Swapping side chains on a minibinder for a Bacillales flavoprotein

The target is a flavoprotein domain-containing protein from Bacillales.

Target sequence: MNLLIGVTGSSGLIELPLYIRIFKEKLNADIKIVASPNVKNFISLEFLNALVENQLYSDFYQSKNGINVPHSDLNDWANAFIILPCTANTLAKAANGTTDDLLSMLILCSQVPVIFFPNMNPNMWSKPVVQRNAKLLISDGHKVAIPNGNGWITATGESVENGHMPPPYAAAEYIRKIYNINNTETSVNN

Starting minibinder: MTESQKFIDRLMDSVEPSEYQEVKEDFEKSVDWFKTQDYDPEDLKELVEEAKEYAKLVEEKEKAAQ

Predicted complex (target, then binder):
């Protein structure tokens, strides 16, 4: 799997190393990362670049690793594209076709369904405008990993706050099921 | 060896011993997250079995280090 990960500026970035490790192993994934402009305010871009073995991209005019025109070459490389963590701002830009940075351009130009993993406080996620943007992306053929499923977390019988991404193992399985790469494949039922 | 067993073996080789319990808790939370989704119950059984296999290998590694 050639997995392109768009990363955006939210607290979920602290968990990214475990996501990447589990994605590499469970999905047999080669990973490239695209960072939105605000990510540098949350985490060192040099750390992220080291984490993915020099496969971090953030500029339109960056050339390395056989990627010469990032907004084109990264889409040609990717057969899976996810946004993790995904802010409310990035949902809005994706839903409305804004292309003011490399990540938003890649989302608009994507040749595959994009999976969005929202990460924001529950009050923001519950807002009608955020829900509407998520629904627009779903109607465009993308996927949105709902931060809180159909009910309460029941492992302890207690309520759990919404707004968190699925844990890394769940996220990997969700990615695998949506892209269905070489694991189930009977058919390309068009 | 199954694809699930191959995944768990690779993961054990990449995870530091100090991380074993954090990753185990992540597997448990992940099973709980899928219970809150409209997920195929048969696929949920597979995820539960992977979580159990990981926990078993952690226990074996910790015993071998004593």
């Amino acid at each position: 799997m050639n997995l392109l990960i768009g990363v955006t500026g939210s607290s979920g970035l602290i968990e990214l190393p475990l996501y990447i490790r589990i994605f590499k192993e469970k999905l047999n994934a080669d990973i490239k990362i695209v960072a939105s402009p605000n990510v540098k305010n949350f985490i060192s871009l040099e750390f992220l670049n080291a984490l993915v073995e020099n496969q971090l991209y953030s500029d339109f005019y960056q050339s390395k690793n056989g990627i010469n025109v990032p907004h084109s070459d990264l889409n040609d490389w990717a057969n899976a594209f996810i946004i993790l963590p995904c802010t409310a701002n990035t949902l809005a830009k994706a839903a409305n076709g804004t292309t003011d940075d490399l990540l938003s351009m890649l989302i608009l130009c994507s040749q595959v369904p994009v999976i969005f993993f929202p990460n924001m406080n529950p009050n923001m996620w519950s807002k009608p405008v955020v829900q509407r943007n998520a629904k627009l992306l779903i109607s465009d053929g993308h996927k949105v990993a709902i931060p809180n499923g159909n009910g309460w977390i029941t492992a302890t019988g207690e309520s759990v706050e919404n707004g968190h991404m699925p844990p890394p193992y769940a996220a990997a399985e969700y990615i695998r099921k949506i892209y269905n790469i070489n694991n189930t494949e009977t058919s390309v039922n068009n | 060896m199954t694809e699930s067993q191959k995944f768990i073996d690779r993961l054990m080789d990449s995870v530091e011993p100090s991380e074993y319990q954090e990753v185990k808790e992540d597997f448990e939370k992940s099973v709980d997250w899928f219970k809150t989704q409209d997920y195929d119950p048969e696929d949920l059984k597979e995820l539960v079995e992977e979580a159990k296999e990981y926990a078993k290998l952690v226990e074996e590694k910790e015993k071998a280090a004593q």

Every structure and binding outcome here was predicted by computation, and none was measured.

Round 1 made F7→S/F27→W on the binder, and predicted binding fell relative to the starting design. Binder F7 had rested against target E25, K26 and Y169, while F27 also lay against Y169. The variant could not be placed reliably on the target. Serine gives up a ring and tryptophan needs extra room, so either might have disturbed the fit around Y169. The starting sequence remained the working design.

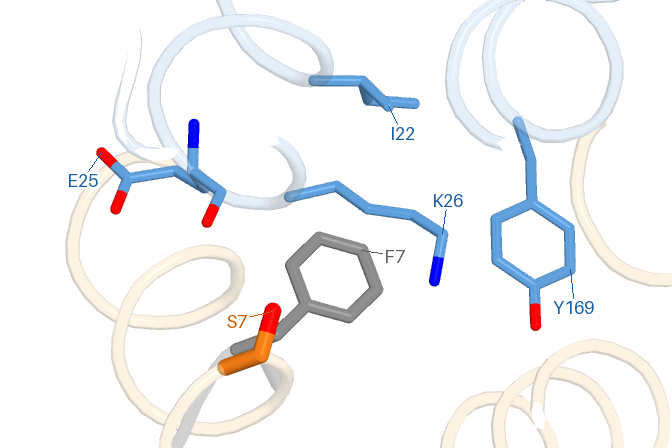
F7→S, with the variant laid onto the earlier pose near target I22, E25, K26 and Y169; old side chains are gray, new ones orange and target residues blue. Dashes in these pictures mark polar contacts in a single prediction; the discussion ignores those that don't recur across predictions.

When round 2 introduced S30→M/T36→N, predicted binding declined. Binder S30 had sat against target Y169 and A170, hydrogen bonding to the A170 backbone. T36 had touched target G149 and made a backbone-to-backbone hydrogen bond with N150. No dependable pose emerged. Methionine is longer than serine and has no hydroxyl, a plausible problem so near the target backbone, though N36 may have contributed. The pair was dropped.

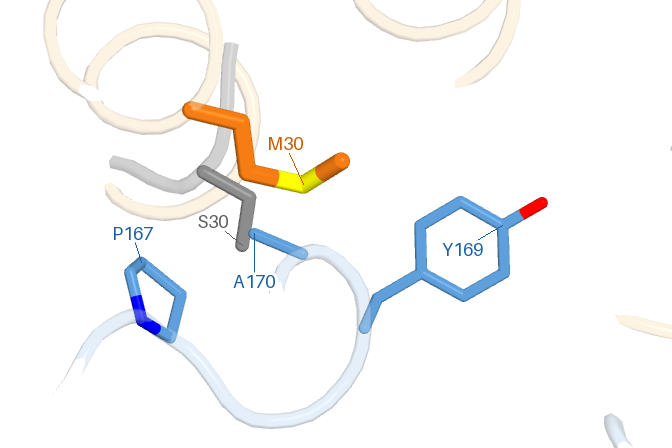
S30→M beside target P167, Y169 and A170.

Round 3, E19→F/S30→N, likely gave a poorer binder than the working design, according to the prediction. Phenylalanine could not keep the salt bridge from binder E19 to target R21. Asparagine can hydrogen bond, but is bulkier than the serine that fitted against target A170. With the pose uncertain, the two effects could not be separated, and neither swap was kept.

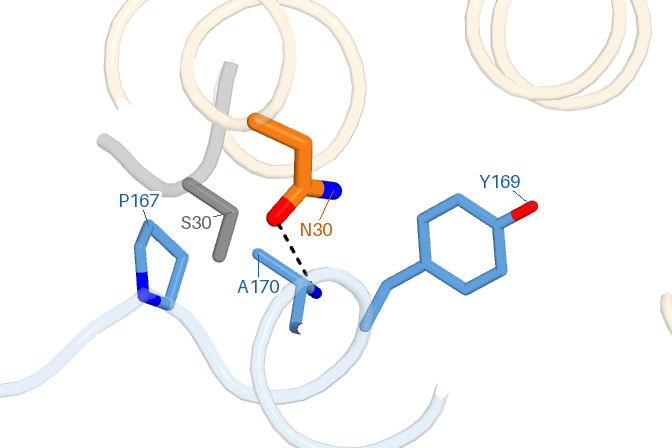
S30→N near target P167, Y169 and A170.

Applied to the working design in round 4, Y39→S was predicted to be roughly neutral. Neither tyrosine nor serine at this binder loop position made lasting contact with the target, so removing the ring apparently cost little. Y39 stayed.

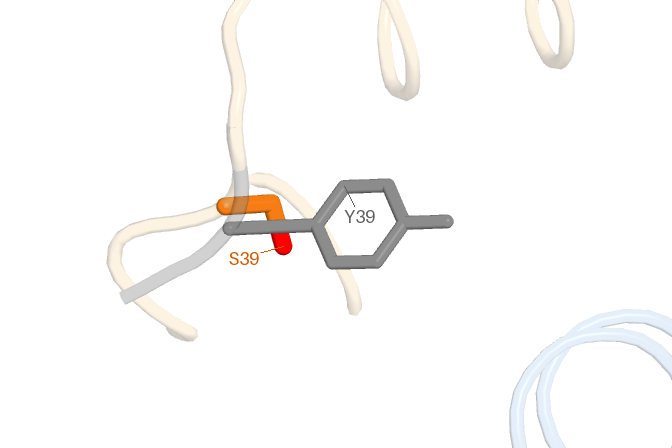
Y39→S, with the old binder laid onto the new pose and no target residue near enough to draw.

In round 5, the modelled grip of the R10→D variant neither tightened nor loosened appreciably. Binder R10, in the first helix, had formed a salt bridge with target E25 and a hydrogen bond to its backbone. Aspartate instead put a negative charge beside E25, while binder E22 gained contact with target L18. The tolerated charge reversal suggests that this salt bridge mattered little, or that the new contact offset its loss. R10 was retained.

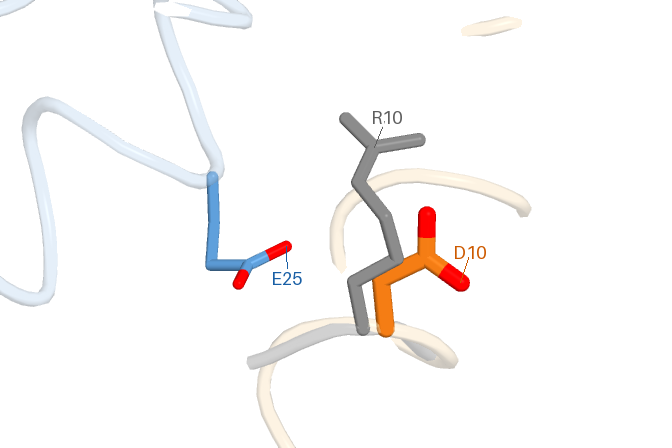
R10→D next to target E25.

Round 6 tried F27→L/F34→D and produced a binder predicted to be far looser, so it was discarded. In the binder's second helix, F27 had met target Y169, and F34 had covered A170, E173 and Y174. The variant found no convincing placement. Leucine remains hydrophobic, but aspartate replaces a broad nonpolar face with a negative charge near E173. That chemistry looks unfavorable, although the round did not isolate it.

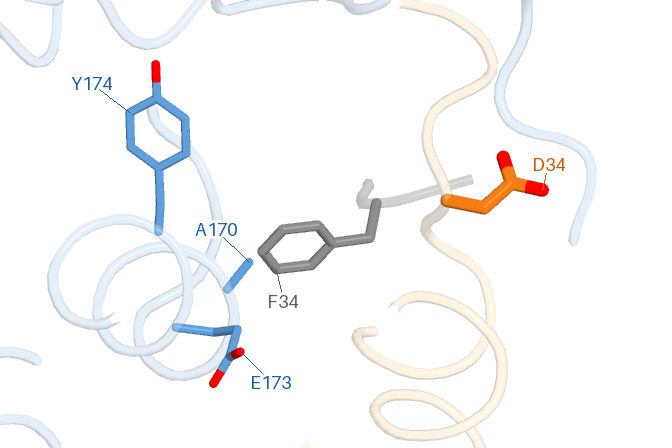
F34→D near target A170, E173 and Y174, with the variant laid onto the earlier pose.

With F7→D/W33→V on the binder in round 7, predicted binding dropped sharply. Binder W33 had spanned target P166, P167, A170 and Y174, a largely nonpolar surface that valine is probably too small to cover. Aspartate at binder position 7 also risked repelling target E25. The pose became unreliable, and the working design was unchanged.

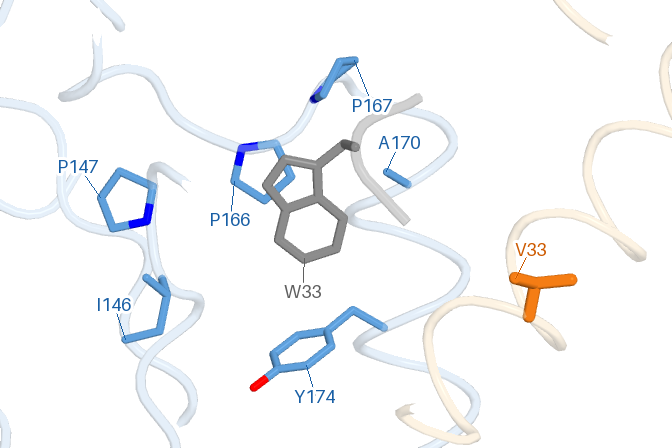
W33→V among target I146, P147, P166, P167, A170 and Y174, with the variant laid onto the earlier pose.

When F7→V/D38→W was introduced in round 8, predicted binding held about steady. Binder V7 kept contact with target E25 but not K26 or Y169, and loop position 38 had no stable target contact before or after. Binder L11, V23 and F34 gained contact with target I22, L18 and Y169, respectively, while R10 lost its backbone hydrogen bond, D43 its packing against target K177, and L47 its packing against Y169. Gains and losses may have balanced. The pair was not adopted.

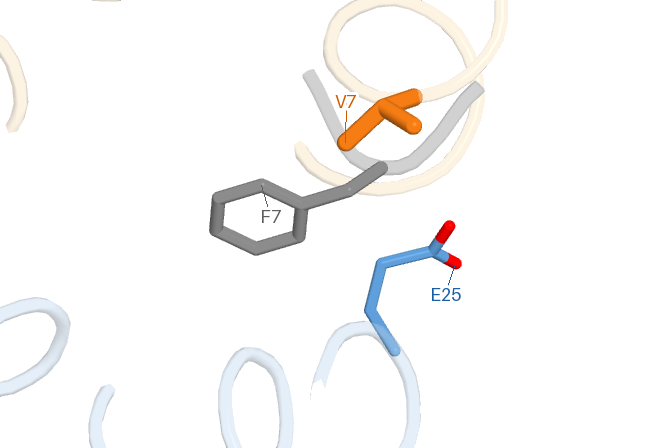
F7→V beside target E25, with the old binder laid onto the new pose.

Round 9, K29→S/T36→S, was predicted to be about on par with the working design. Binder S29 touched target P167 as lysine had, suggesting that the long charged side chain was dispensable. S36 lay against target N148, giving up threonine's G149 contact and backbone bond to N150, and binder D43 no longer pressed against target K177. Neither swap went forward.

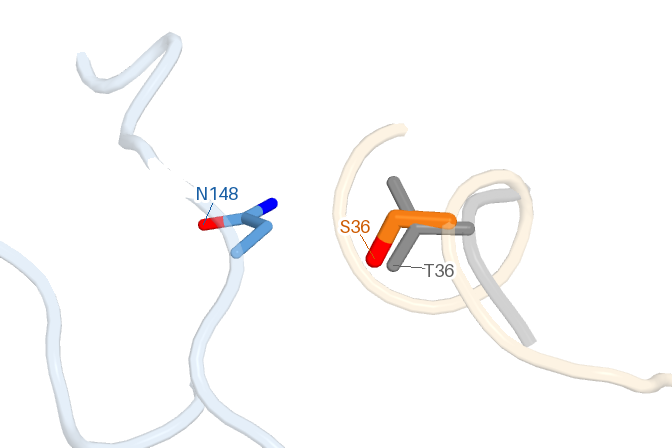
T36→S near target N148, with the old binder laid onto the new pose.

In round 10, F34→K/E50→P strongly disfavored predicted binding. Binder E50, in the third helix, had made a salt bridge with target K26 and both touched and hydrogen bonded to Y169. Proline supplies neither polar interaction and tends to disrupt helices. Lysine, meanwhile, removed the binder ring over target A170, E173 and Y174. Either could explain why no trustworthy pose was found, and both were rejected.

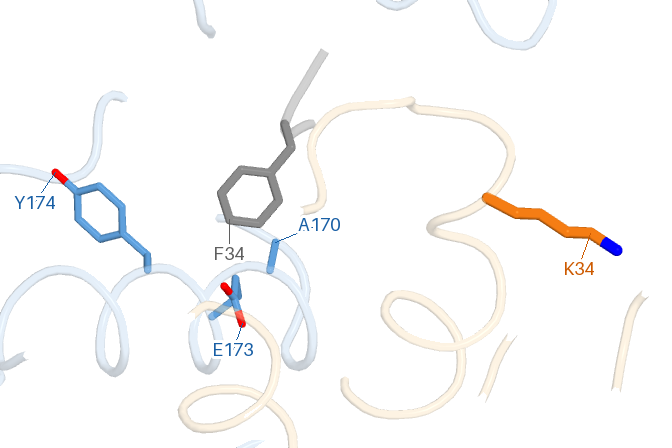
F34→K near target A170, E173 and Y174, with the variant laid onto the earlier pose.

The modelled grip of round 11's Y39→F/A65→N variant tightened greatly, and it became the working design. Unlike the tyrosine, binder F39 settled against target Y174 and K177. Position 65, near the end of the last helix, remained without steady contact. Binder L11, D26 and F34 gained contact with target I22, P167 and Y169, respectively, while the F7 contact with Y169, the R10 backbone bond and K29's packing against P167 were lost. Removing the hydroxyl may have let the ring nestle against Y174 and the hydrocarbon part of K177, but F39 was never tested apart from N65.

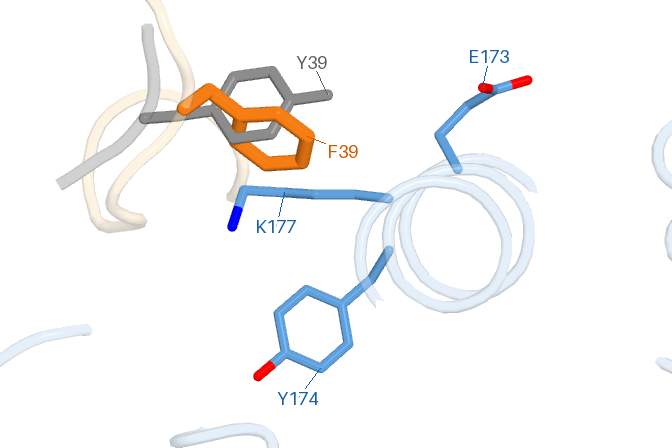
Y39→F beside target E173, Y174 and K177.

Round 12 made D26→N, and the binder was predicted to be much looser than the new working design. Binder D26 had lain against target P167 and P168, and the variant had no well-defined pose. Asparagine is nearly the same size, which hints that the charge or hydrogen-bonding pattern mattered, but the proline contacts do not explain the loss. D26 stayed.

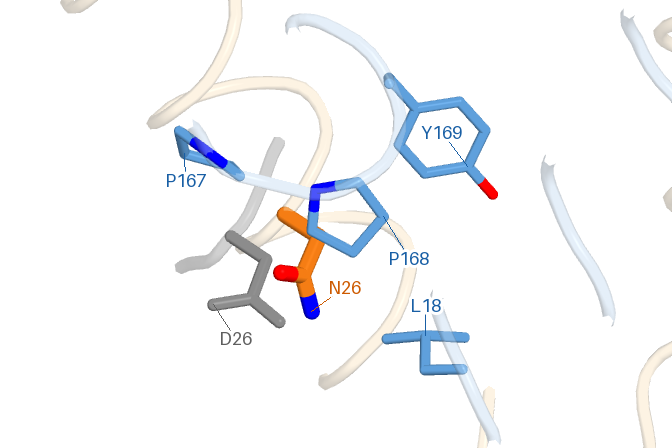
D26→N near target L18, P167, P168 and Y169.

With F7→Y on the binder in round 13, predicted binding went down steeply. Tyrosine touched target E25 and K26 just as phenylalanine had. Binder E19 and D43 even gained salt bridges to target R21 and K177, and S30 gained contact with Y169. These contacts do not account for the outcome, though the added hydroxyl may have been awkward to accommodate. F7 was kept.

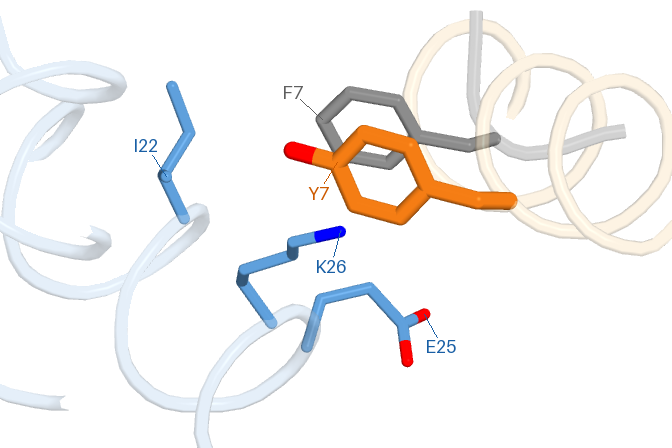
F7→Y beside target I22, E25 and K26.

When round 14 introduced K29→G, predicted binding improved, and the swap joined the working design. Binder position 29 only grazed target P167 with either residue, while binder L11 gained contact with target L18. Glycine usually destabilizes a helix, but shedding the lysine may have let the binder seat a little differently. The local contacts offer no firm explanation.

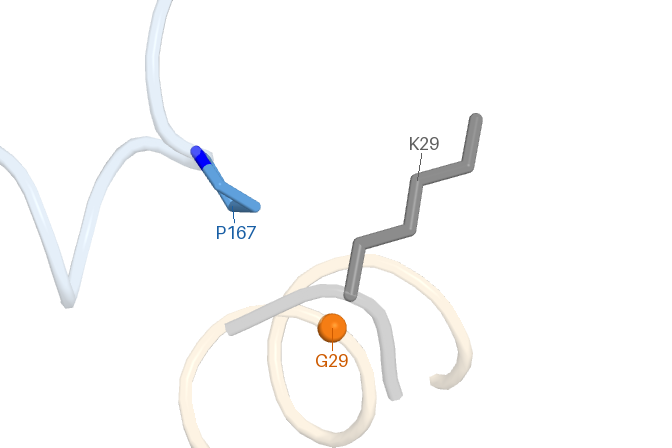
K29→G near target P167.

Round 15, G29→N, gave a binder expected to be about as good as the working design. Binder N29 reached target W152 and T154 and hydrogen bonded to the A155 backbone. Binder D32 also engaged W152 and A155, and W33 gained contact with target P167. However, binder L11 lost target L18, and D38 lost a salt bridge to target K177. The new contacts may merely have repaid those losses, and G29 remained.

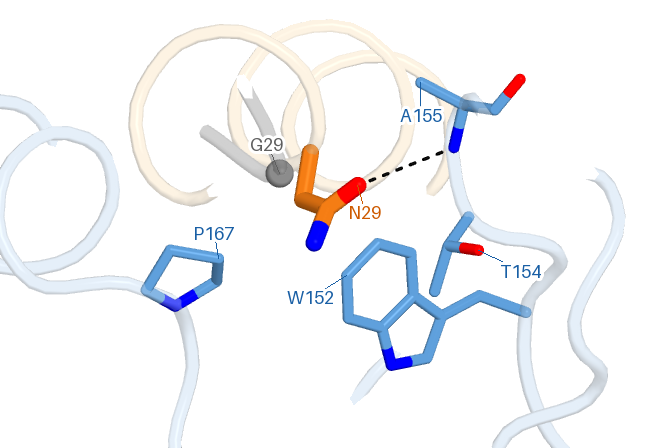
G29→N among target W152, T154, A155 and P167.

Applied to the working design in round 16, S30→F/F34→Y heavily disfavored predicted binding and was set aside. Binder S30 had been touching and hydrogen bonding to target A170, with F34 against Y169, A170 and E173. The variant could not be positioned with any certainty. A ring in place of the small serine could have crowded A170, although the hydroxyl added at position 34 may also have hurt.

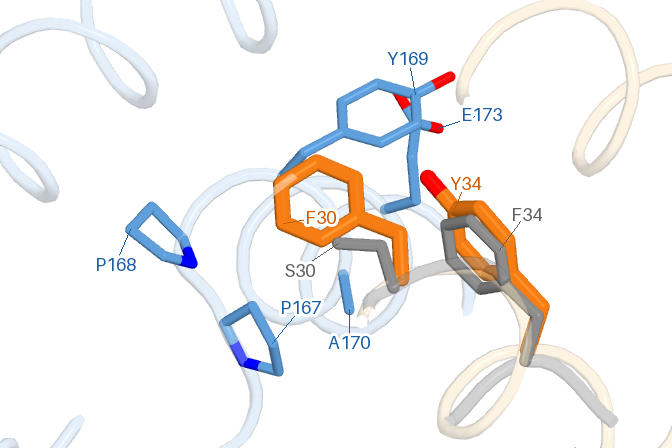
S30→F/F34→Y near target P167, P168, Y169, A170 and E173, with the variant laid onto the earlier pose.

In round 17, the predicted grip of the T36→S variant loosened, so threonine was retained. Binder T36 had by then been resting against target P147, with a backbone-to-backbone hydrogen bond to N148. Serine touched N148 but lost both interactions. Binder W33 gained a hydrogen bond to the target I146 backbone, while L11 lost target L18. Threonine's methyl group may have steadied this arrangement. Its value probably depends on context, since the same swap was tolerated alongside K29→S in round 9.

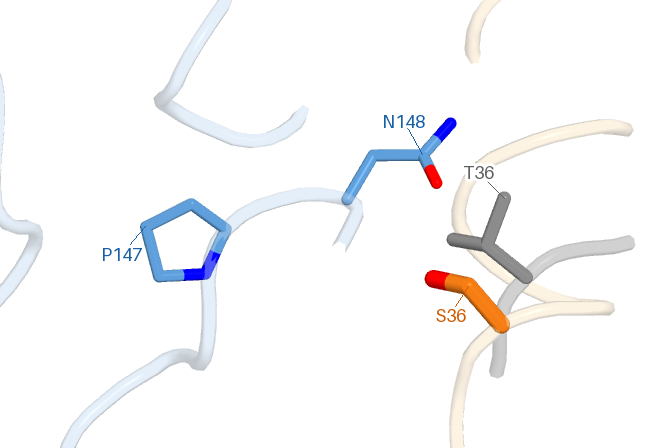
T36→S beside target P147 and N148.

The best design overall carried K29→G/Y39→F/A65→N. It was predicted to bind far better than the start, with a confidently modelled interface.

Final minibinder: MTESQKFIDRLMDSVEPSEYQEVKEDFEGSVDWFKTQDFDPEDLKELVEEAKEYAKLVEEKEKANQ

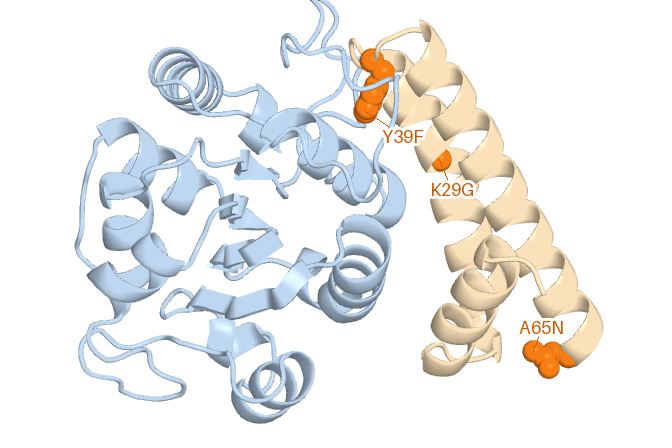
The final complex, with the target pale blue, the binder pale orange and the side chains that differ from the start as orange spheres.

For this target, the predictions favor a binder that covers the surface from P166 to K177 with large hydrophobic side chains. Binder F27 meets target Y169, W33 spans A145, P166, A170 and Y174, F34 covers Y169, A170 and E173, and F39 rests against K177. Among them, the small S30 hydrogen bonds to the A170 backbone, while binder E50 links target K26 and Y169. Variants that replaced F27, S30, W33, F34 or E50 all fared worse, though always with two swaps at once, so individual importance is inferred.

Single swaps give more direct support for aspartate over asparagine at binder position 26, phenylalanine over tyrosine at 7, and threonine over serine at 36 in the final setting. At 29 the predictions favor glycine, or about equally asparagine, over lysine. Position 7 also tolerated valine in one pairing, and the R10 salt bridge to target E25 appeared expendable. The changes to avoid, as far as these predictions reach, are extra bulk at binder position 30, a small residue at 33, charge at 34, proline at 50, and polar groups at 7.